# Minibinder design against a DUF1850 protein

The target was a DUF1850 domain-containing protein from Orrella marina.

Target sequence: MALSLGVGGTPVAAQSPPEKACYLTLTQHRTGLPLASILMQQRPVQFSVEFIHSVLGTRVSDLYEMRSDGKQWRAFLIEETFEGQGYGLPYGATAPGERYERVGDGWRLTLNRVIDPLVQLPLPQQEIDLVWPIGRIRIASLSESSVRITLEGCPPD

Starting minibinder, 64 residues: MVEELSKEEFFKKLKDLVKKNKDGKVRFAALEPYAFEDPDGNLYYEQELYVDGKERRFRYLAEN

This is the structural model for those sequences.
Amino acid sequence: MALSLGVGGTPVAAQSPPEKACYLTLTQHRTGLPLASILMQQRPVQFSVEFIHSVLGTRVSDLYEMRSDGKQWRAFLIEETFEGQGYGLPYGATAPGERYERVGDGWRLTLNRVIDPLVQLPLPQQEIDLVWPIGRIRIASLSESSVRITLEGCPPD
Amino acid sequence: MVEELSKEEFFKKLKDLVKKNKDGKVRFAALEPYAFEDPDGNLYYEQELYVDGKERRFRYLAEN
């Protein structure tokens, strides 16, 4: 039986190892439209979201650390710092292992909460900034609607 | 218990609760509302508070 096989084989090219790079990626949440991609050069991958609290009017900084479970990367809120003497501000140890302490003229909450998906609503009065070790960007400058923050291309630990 | 409000009512309610409860009877569980997405893809902006030690949750539909 004659088969329509291709001609003889060609030499197999050597393959380079894949390059691994961690990108903090901002996309428009509902559409997937890419908005920004930030090369993260160190691990653990950490970044902050800074804003003005819409109820309290004080500055807040939320520190996130990206962690892998072997299948996906998820954001963990590991620290919240904020200004003021604010009434209502100790929300205490609402979960085991959380700590709340005075730091200068403000407060620090140490915690360990998964935030998945990590989505920011760009409310202009809140002046929401994404902050990483070598840069900063105003979230509202990228989109008028919700922005999803993910870690892409990053090999598992 | 989760109470769903319009966006305007959500922020008014939270501000009112903080203003009227000076004695530490109202505390935020987290300082900011967080996004919660249900299985149908509706995105809510949800804030958990403790009012007299009892959990209260408020949310508004932010995107669908």
């Amino acid at each position: 039986m004659a088969l329509s096989l291709g001609v003889g084989g060609t030499p197999v090219a050597a393959q380079s190892p894949p390059e691994k790079a961690c990108y903090l990626t901002l996309t428009q949440h509902r559409t997937g439209l890419p908005l920004a991609s930030i090369l993260m050069q160190q691990r653990p991958v950490q970044f902050s979201v800074e804003f003005i609290h819409s109820v309290l009017g004080t500055r807040v900084s939320d520190l996130y650390e990206m962690r892998s479970d072997g299948k996906q990367w998820r954001a963990f809120l590991i620290e919240e710092t904020f200004e003021g003497q604010g009434y209502g501000l100790p929300y205490g140890a609402t979960a085991p292992g959380e700590r709340y302490e005075r730091v200068g003229d403000g407060w620090r909450l140490t915690l360990n909460r998964v935030i998945d998906p990590l989505v920011q609503l760009p409310l202009p009065q809140q002046e929401i900034d994404l902050v990483w070790p070598i840069g900063r960007i105003r979230i509202a400058s990228l989109s008028e609607s919700s922005v999803r923050i993910t870690l892409e291309g990053c090999p598992p630990d | 218990m989760v109470e769903e409000l319009s966006k305007e009512e959500f922020f008014k309610k939270l501000k009112d609760l903080v203003k009227k409860n000076k004695d530490g009877k109202v505390r935020f569980a987290a300082l900011e509302p967080y996004a919660f997405e249900d299985p149908d893809g509706n995105l809510y902006y949800e804030q958990e508070l403790y009012v007299d030690g009892k959990e209260r949750r408020f949310r508004y539909l932010a995107e669908n």

The site spanned strands and loops of the target. The strands presented Phe51, His53, Val60, Phe82 and Val119, along with acidic Asp62 and Glu80. The loops supplied hydrophobic Val55, Leu56 and Leu121, aromatic Tyr87 and Tyr91, and polar His29, Arg30, Arg113 and Ser146.

All structures and effects on binding described here were computed by a structure prediction model, not measured at the bench. Each variant was made from and compared with the template, meaning the best design up to that point. Mutations always refer to the binder.

## 1. E37Y and Y60W

The variant carrying E37Y and Y60W ranked far worse than the starting template. Binder Glu37 had hydrogen-bonded to target His29, while binder Tyr60 only grazed target Leu121 and Leu123. Replacing the carboxylate with a bulky ring may have cost that bond, but the variant could not be placed reliably, leaving its contacts unknown.

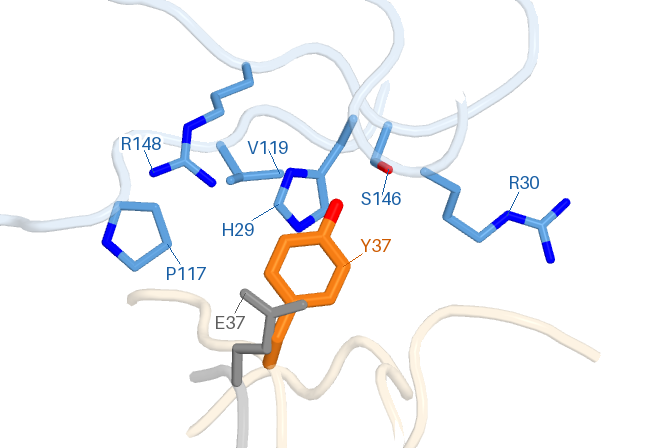
E37Y near target His29 and Arg30, with the old side chain in gray, the new one in orange and target residues in blue. In every panel, a dashed line is a polar contact in that particular model; the text goes by what most predictions agree on, which may be fewer bonds.

## 2. E32N and E37H

With E32N and E37H, the modelled interface deteriorated sharply. The binder's loop residue Glu32 had rested against target Phe51, and the partner of target His29 was again replaced. No dependable binding mode emerged, and the two effects could not be separated.

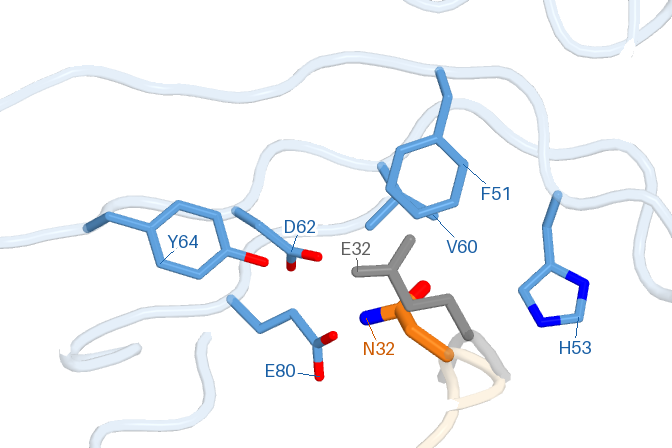
E32N beside target Phe51, Asp62 and Glu80, overlaid on the template's pose.

## 3. D23M, R27S and E37M

D23M, R27S and E37M together were predicted to destabilize the complex severely. In the template, the backbone of binder Asp23 bonded to target Tyr87, and binder Arg27 lay against target Tyr91. Serine has little of arginine's reach, and methionine is a poor hydrogen-bond partner for target His29. Either could have mattered, though the new geometry was too uncertain to tell.

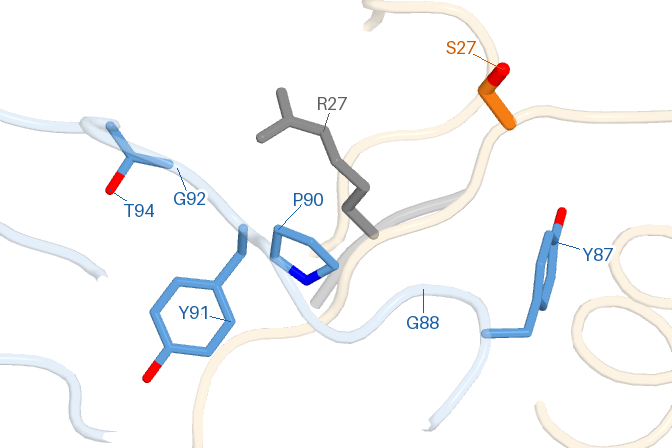
R27S near target Tyr87, Pro90 and Tyr91, overlaid on the template's pose.

## 4. F11N and G24A

The combination of F11N and G24A scored far below the template. Phe11, on the binder's helix, had leaned on target Ser54, and the backbone of binder Gly24 had bonded to target Tyr87. Asparagine offers much less nonpolar surface, and alanine disfavors some loop shapes open to glycine. Without a trustworthy model, both explanations remained guesses.

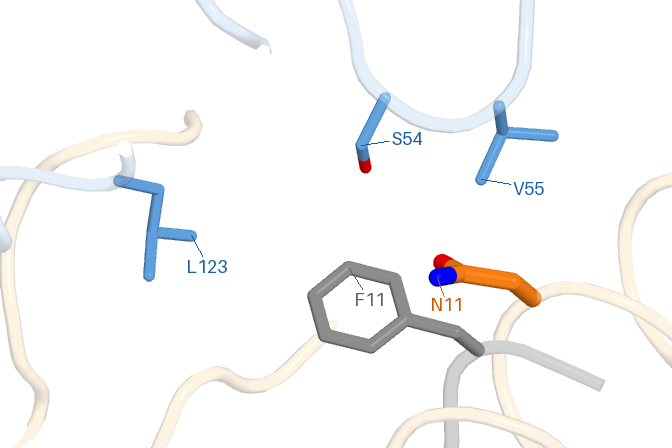
F11N with target Ser54, Val55 and Leu123.

## 5. R27Q, Y50W and E63R

A variant with R27Q, Y50W and E63R was expected to be a much weaker binder, and its placement was unresolved. Binder Glu63 had touched target Arg30 and hydrogen-bonded to Ser146 of the target, so arginine there may have brought positive charges together. Binder Arg27, the partner of target Tyr91, changed too, as did binder Tyr50, which had only brushed target Thr94.

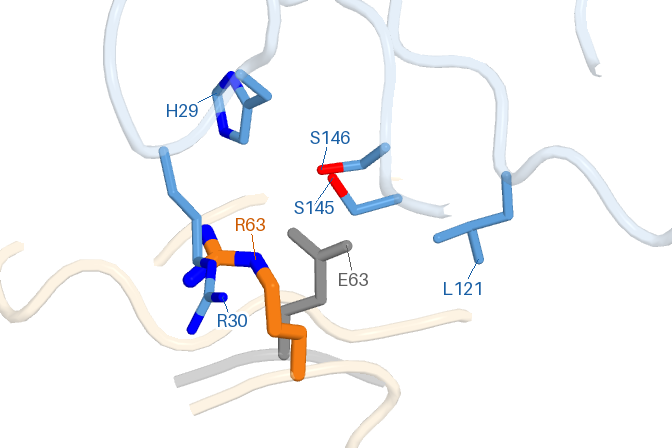
E63R near target Arg30 and Ser146, overlaid on the template's pose.

## 6. A29M, A35I and E63D

Introducing A29M, A35I and E63D made the design rank worse. Binder Ala29 had bonded through its backbone to target Arg113, and binder Ala35 had sat against target Val119. Branched isoleucine may have crowded that spot, or the shorter aspartate may have failed to reach target Ser146. No reliable complex was available to check either idea.

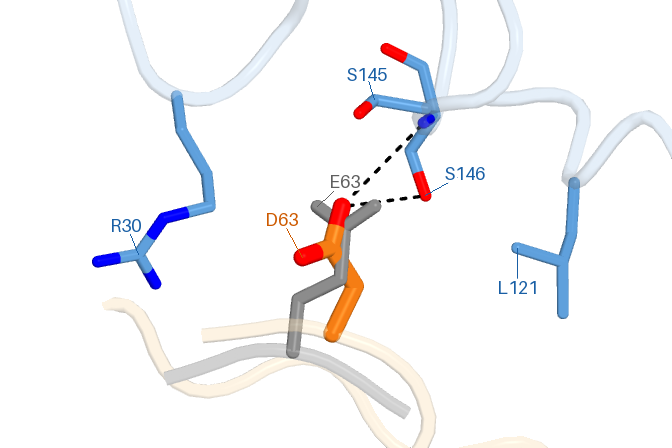
E63D with target Arg30, Ser145 and Ser146.

## 7. L14F, E32P and E63P

After L14F, E32P and E63P, the modelled interface deteriorated greatly, with no clear docking position. The original residues had contacted target Val55, Phe51 and the Arg30/Ser146 patch, respectively. Proline restricts the backbone and has no polar side chain, so it plausibly disturbed the binder's loop or last strand.

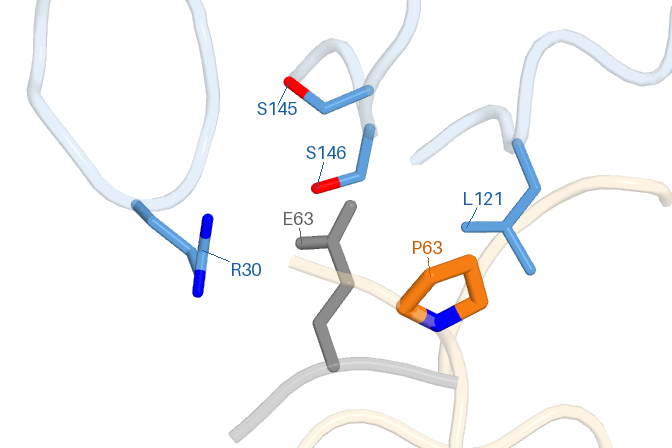
E63P near target Arg30 and Ser146, overlaid on the template's pose.

## 8. E32D and A35R

E32D paired with A35R ranked far worse than the template. The acid facing target Phe51 became shorter, and the methyl group against target Val119 became a long, charged chain. Arginine seemed a poor match for that nonpolar contact, although the prediction was too uncertain to show it.

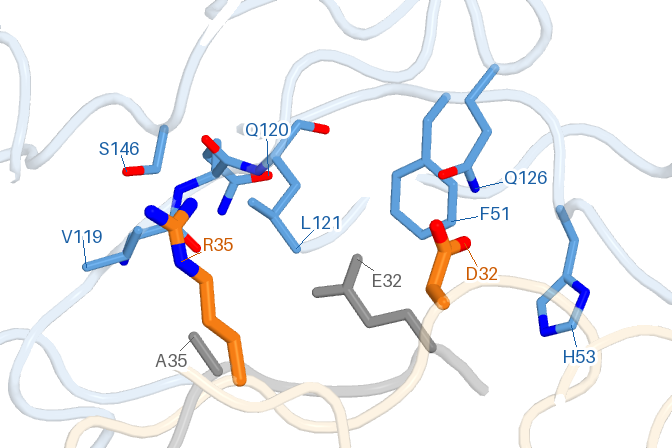
E32D and A35R near target Phe51, Val119 and Gln120, overlaid on the template's pose.

## 9. K22R, E32P and E63D

K22R, E32P and E63D were predicted to destabilize the complex substantially. Binder Lys22 had both nestled against target Tyr87 and bonded to it through the backbone. Arginine was a conservative replacement, whereas the other mutations had already appeared in unfavorable variants. The new contacts could not be established.

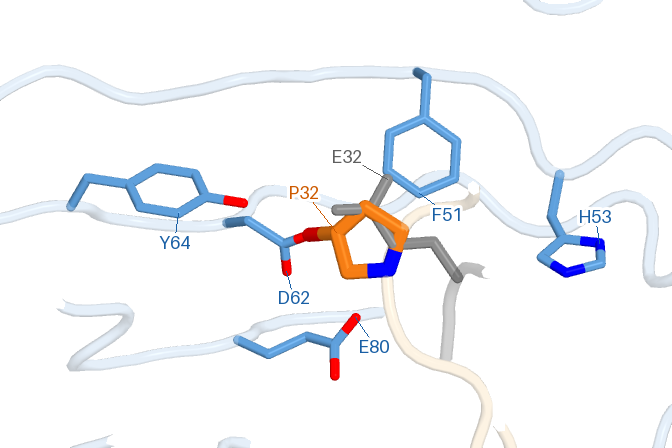
E32P with target Phe51, His53 and Glu80.

## 10. F11W, A29F and E63S

The variant with F11W, A29F and E63S scored far below the template, which was still the starting design. It enlarged the residues next to target Ser54 and Arg113 and removed the acid beside target Arg30. Crowding or lost polar contacts were possible causes, but no credible arrangement of the chains was obtained.

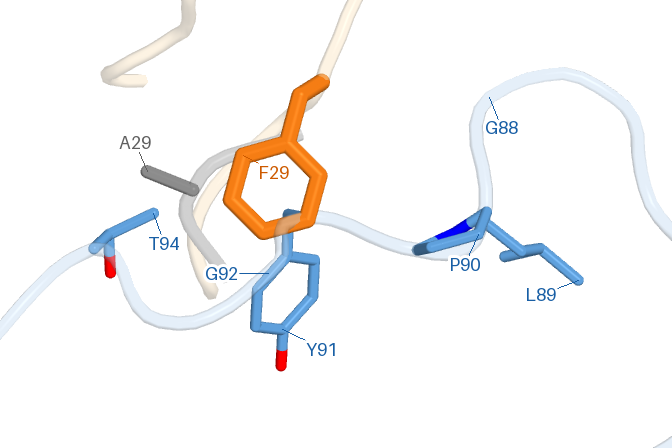
A29F near target Leu89, Pro90 and Tyr91, overlaid on the template's pose.

## 11. R27L and E32D

With R27L and E32D, the design ranked better and became the template. The binder shifted, and its Leu27 settled against target Gly88 and Leu89 in place of Tyr91. Binder Ala30 and Pro33 gained contacts with target Phe82 and Phe51, respectively, and the backbone bond to target His53 passed from binder Leu31 to Ala29. Binder Lys15 left target Val55, and binder Phe28 left target His53.

The new Asp32 lay close to target Asp62 and Glu80, an unfavorable gathering of negative charges. The added nonpolar packing may have outweighed that repulsion.

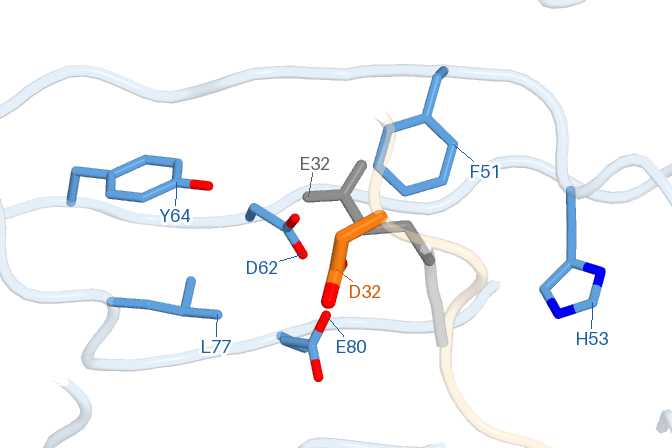
E32D with target Phe51, Asp62 and Glu80.

## 12. L27H, A30N and D32N

L27H, A30N and D32N improved the modelled interface, and all were carried forward. Neutral binder Asn32 rested on target Phe51 and hydrogen-bonded to target Gln120, plausibly relieving the repulsion. Binder His27 met target Tyr91, while binder Asn30 lost alanine's contact with target Phe82 and only skimmed target Arg113.

The binder moved again, restoring the starting contacts of its Lys15, Phe28 and Ala29 with target Val55, His53 and Arg113, while giving up backbone bonds from its Phe28 and Ala29 to target Leu89 and His53. Asn32 had also been present in variant 2, so its value apparently depended on the accompanying mutations.

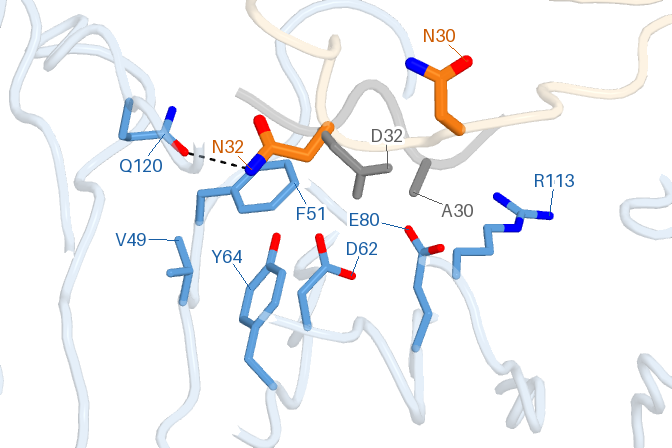
D32N and A30N with target Phe51, Arg113 and Gln120.

## 13. Y34W and E63M

The Y34W and E63M variant was expected to be a weaker binder than the template. Binder Tyr34 had hydrogen-bonded to target Arg113 and packed against target Ile115; tryptophan, lacking the hydroxyl, kept only a faint contact with the latter. Binder Met63 lost glutamate's bonds to target Ser146. New backbone bonds from binder Asn64 to that serine, and contact between binder Lys22 and target Tyr87, apparently did not compensate.

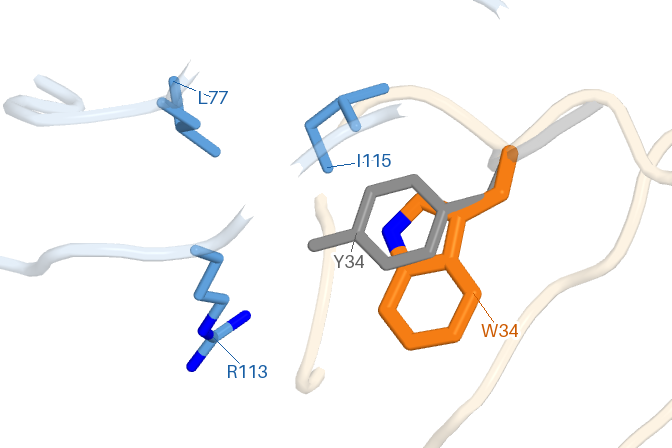
Y34W with target Leu77, Arg113 and Ile115.

## 14. L14I, A29K and L31M

L14I, A29K and L31M were predicted to stabilize the complex, and this variant became the template. Binder Ile14 kept the contact with target Val55. Binder Lys29 retained the backbone bond to target Arg113 and now also lay against it, despite their like charges.

Binder Met31 preserved leucine's packing with target His53, Val60, Glu80 and Phe82 and its backbone bond to the histidine, while adding a backbone bond to the glutamate. The flexible, unbranched chain may have let the loop seat more closely, though no mutation was tested alone.

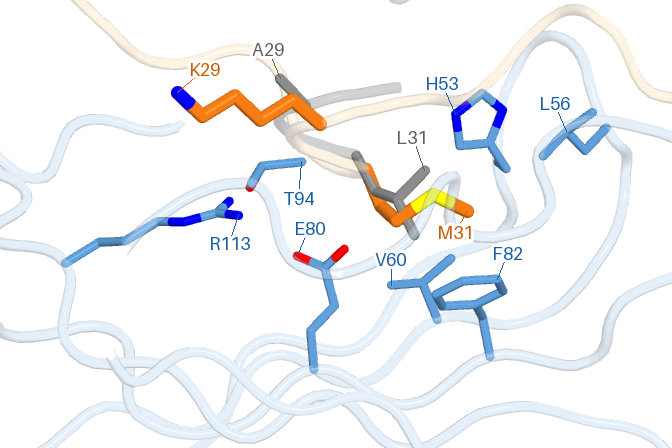
L31M and A29K with target His53, Glu80, Phe82 and Arg113.

## 15. S6T, K13R and V26I

With S6T, K13R and V26I, the ranking was essentially unchanged, and the template was kept. Binder positions 6 and 13 had no consistent target contact before or after, and position 26 stayed at the fringe of target Gly88 and Leu89. Binder Val18 gained a contact with target Leu56, to no evident benefit.

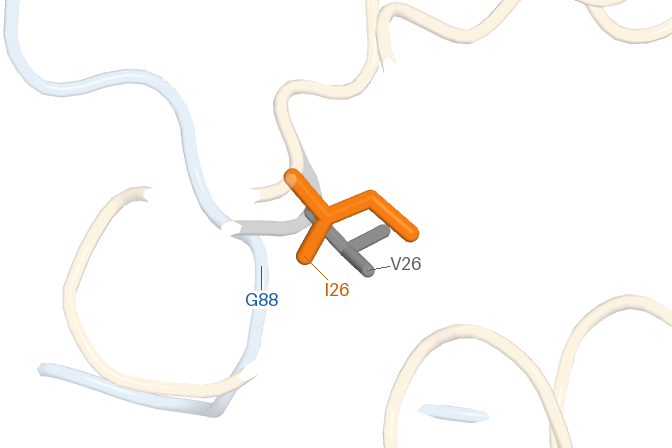
V26I beside target Gly88.

## 16. F11R, Y45Q and G53T

F11R, Y45Q and G53T gave a design that ranked far worse and could not be positioned with confidence. Binder Tyr45 had covered target Val119 and Leu121 while hydrogen-bonding to that leucine's backbone and to target Ser146. Binder Phe11 had touched target Ser54 and Leu123. Losing these rings seemed a likely cause, though binder Gly53, at the edge of target Tyr91, may have mattered for loop shape.

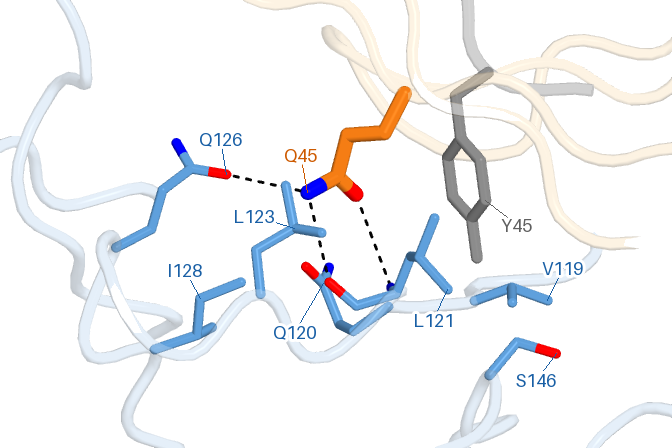
Y45Q with target Val119, Leu121 and Ser146.

## 17. M31A, L43I and G53S

The variant bearing M31A, L43I and G53S scored far below the template. Alanine was probably too small to replace binder Met31 among target His53, Val60, Glu80 and Phe82. However, binder Leu43, which had rested on target His29, and the binder's loop glycine changed as well, and no dependable structure distinguished their effects.

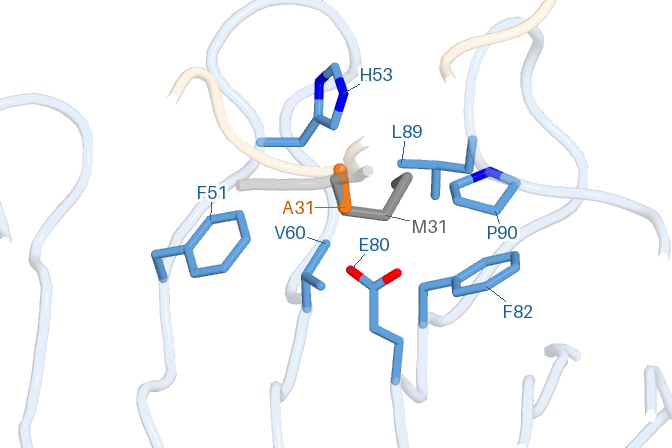
M31A with target His53, Val60, Glu80 and Phe82.

## 18. K29P and N32M

With K29P and N32M, the modelled interface deteriorated markedly. Binder Pro29 lost the backbone bond to target Arg113 and nearly all contact with it. Binder Met32 lost the bond to target Gln120 and scarcely reached target Phe51.

The binder shifted, breaking the bonds from its Met31 to target His53 and from its Tyr34 to target Arg113. Its Met31 and Pro33 gained packing with target Phe51, and its Ala35 a backbone bond to target Val119, but these seemingly could not replace the lost polar network.

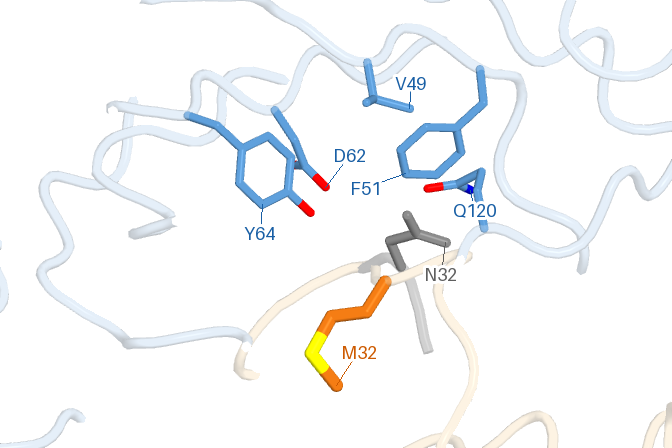
N32M with target Phe51, Tyr64 and Gln120.

## Final design

Variant 14 was the best overall and ranked far better than the start, with a confidently predicted interface. It carried L14I, R27H, A29K, A30N, L31M and E32N.

Final sequence: MVEELSKEEFFKKIKDLVKKNKDGKVHFKNMNPYAFEDPDGNLYYEQELYVDGKERRFRYLAEN

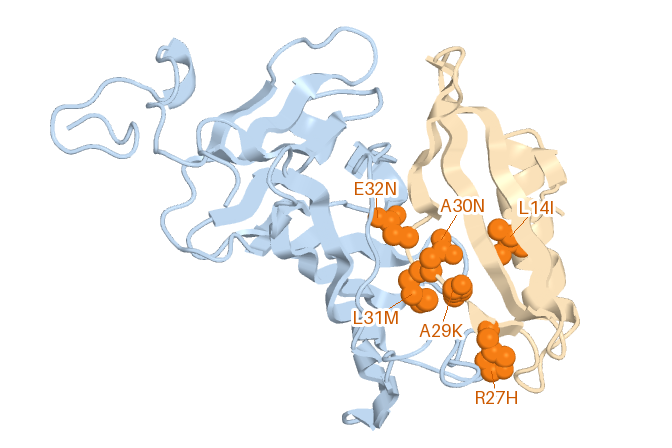
The final complex, with the target in pale blue, the binder in pale orange and side chains that differ from the start as orange spheres.

## What the target wanted from a binder

The predictions favored a binder loop that combined packing with hydrogen bonds. Position 31 suited a sizeable hydrophobic chain, such as methionine, against target His53, Val60 and Phe82. Position 32 suited a neutral amide that could reach target Gln120 without bringing charge near target Asp62 and Glu80. The binder's Lys29 backbone and Tyr34 hydroxyl held target Arg113, while its His27 packed along target Leu89 to Tyr91 and bonded to that loop's backbone.

Around these, the favored design kept nonpolar or aromatic binder residues at 11, 14, 18 and 28 against target Ser54 to Leu56. It also retained small Ala35 and aromatic Tyr45 at the target's Val119/Leu121 patch, and Glu37 and Glu63 as partners for target His29 and Ser146.

The predictions disfavored variants with proline at binder position 29, 32 or 63, alanine at 31, bulk at 35, or replacements for Phe11, Tyr34, Glu37, Tyr45 or Glu63. Because mutations always came in groups, each of these preferences was an inference from combinations.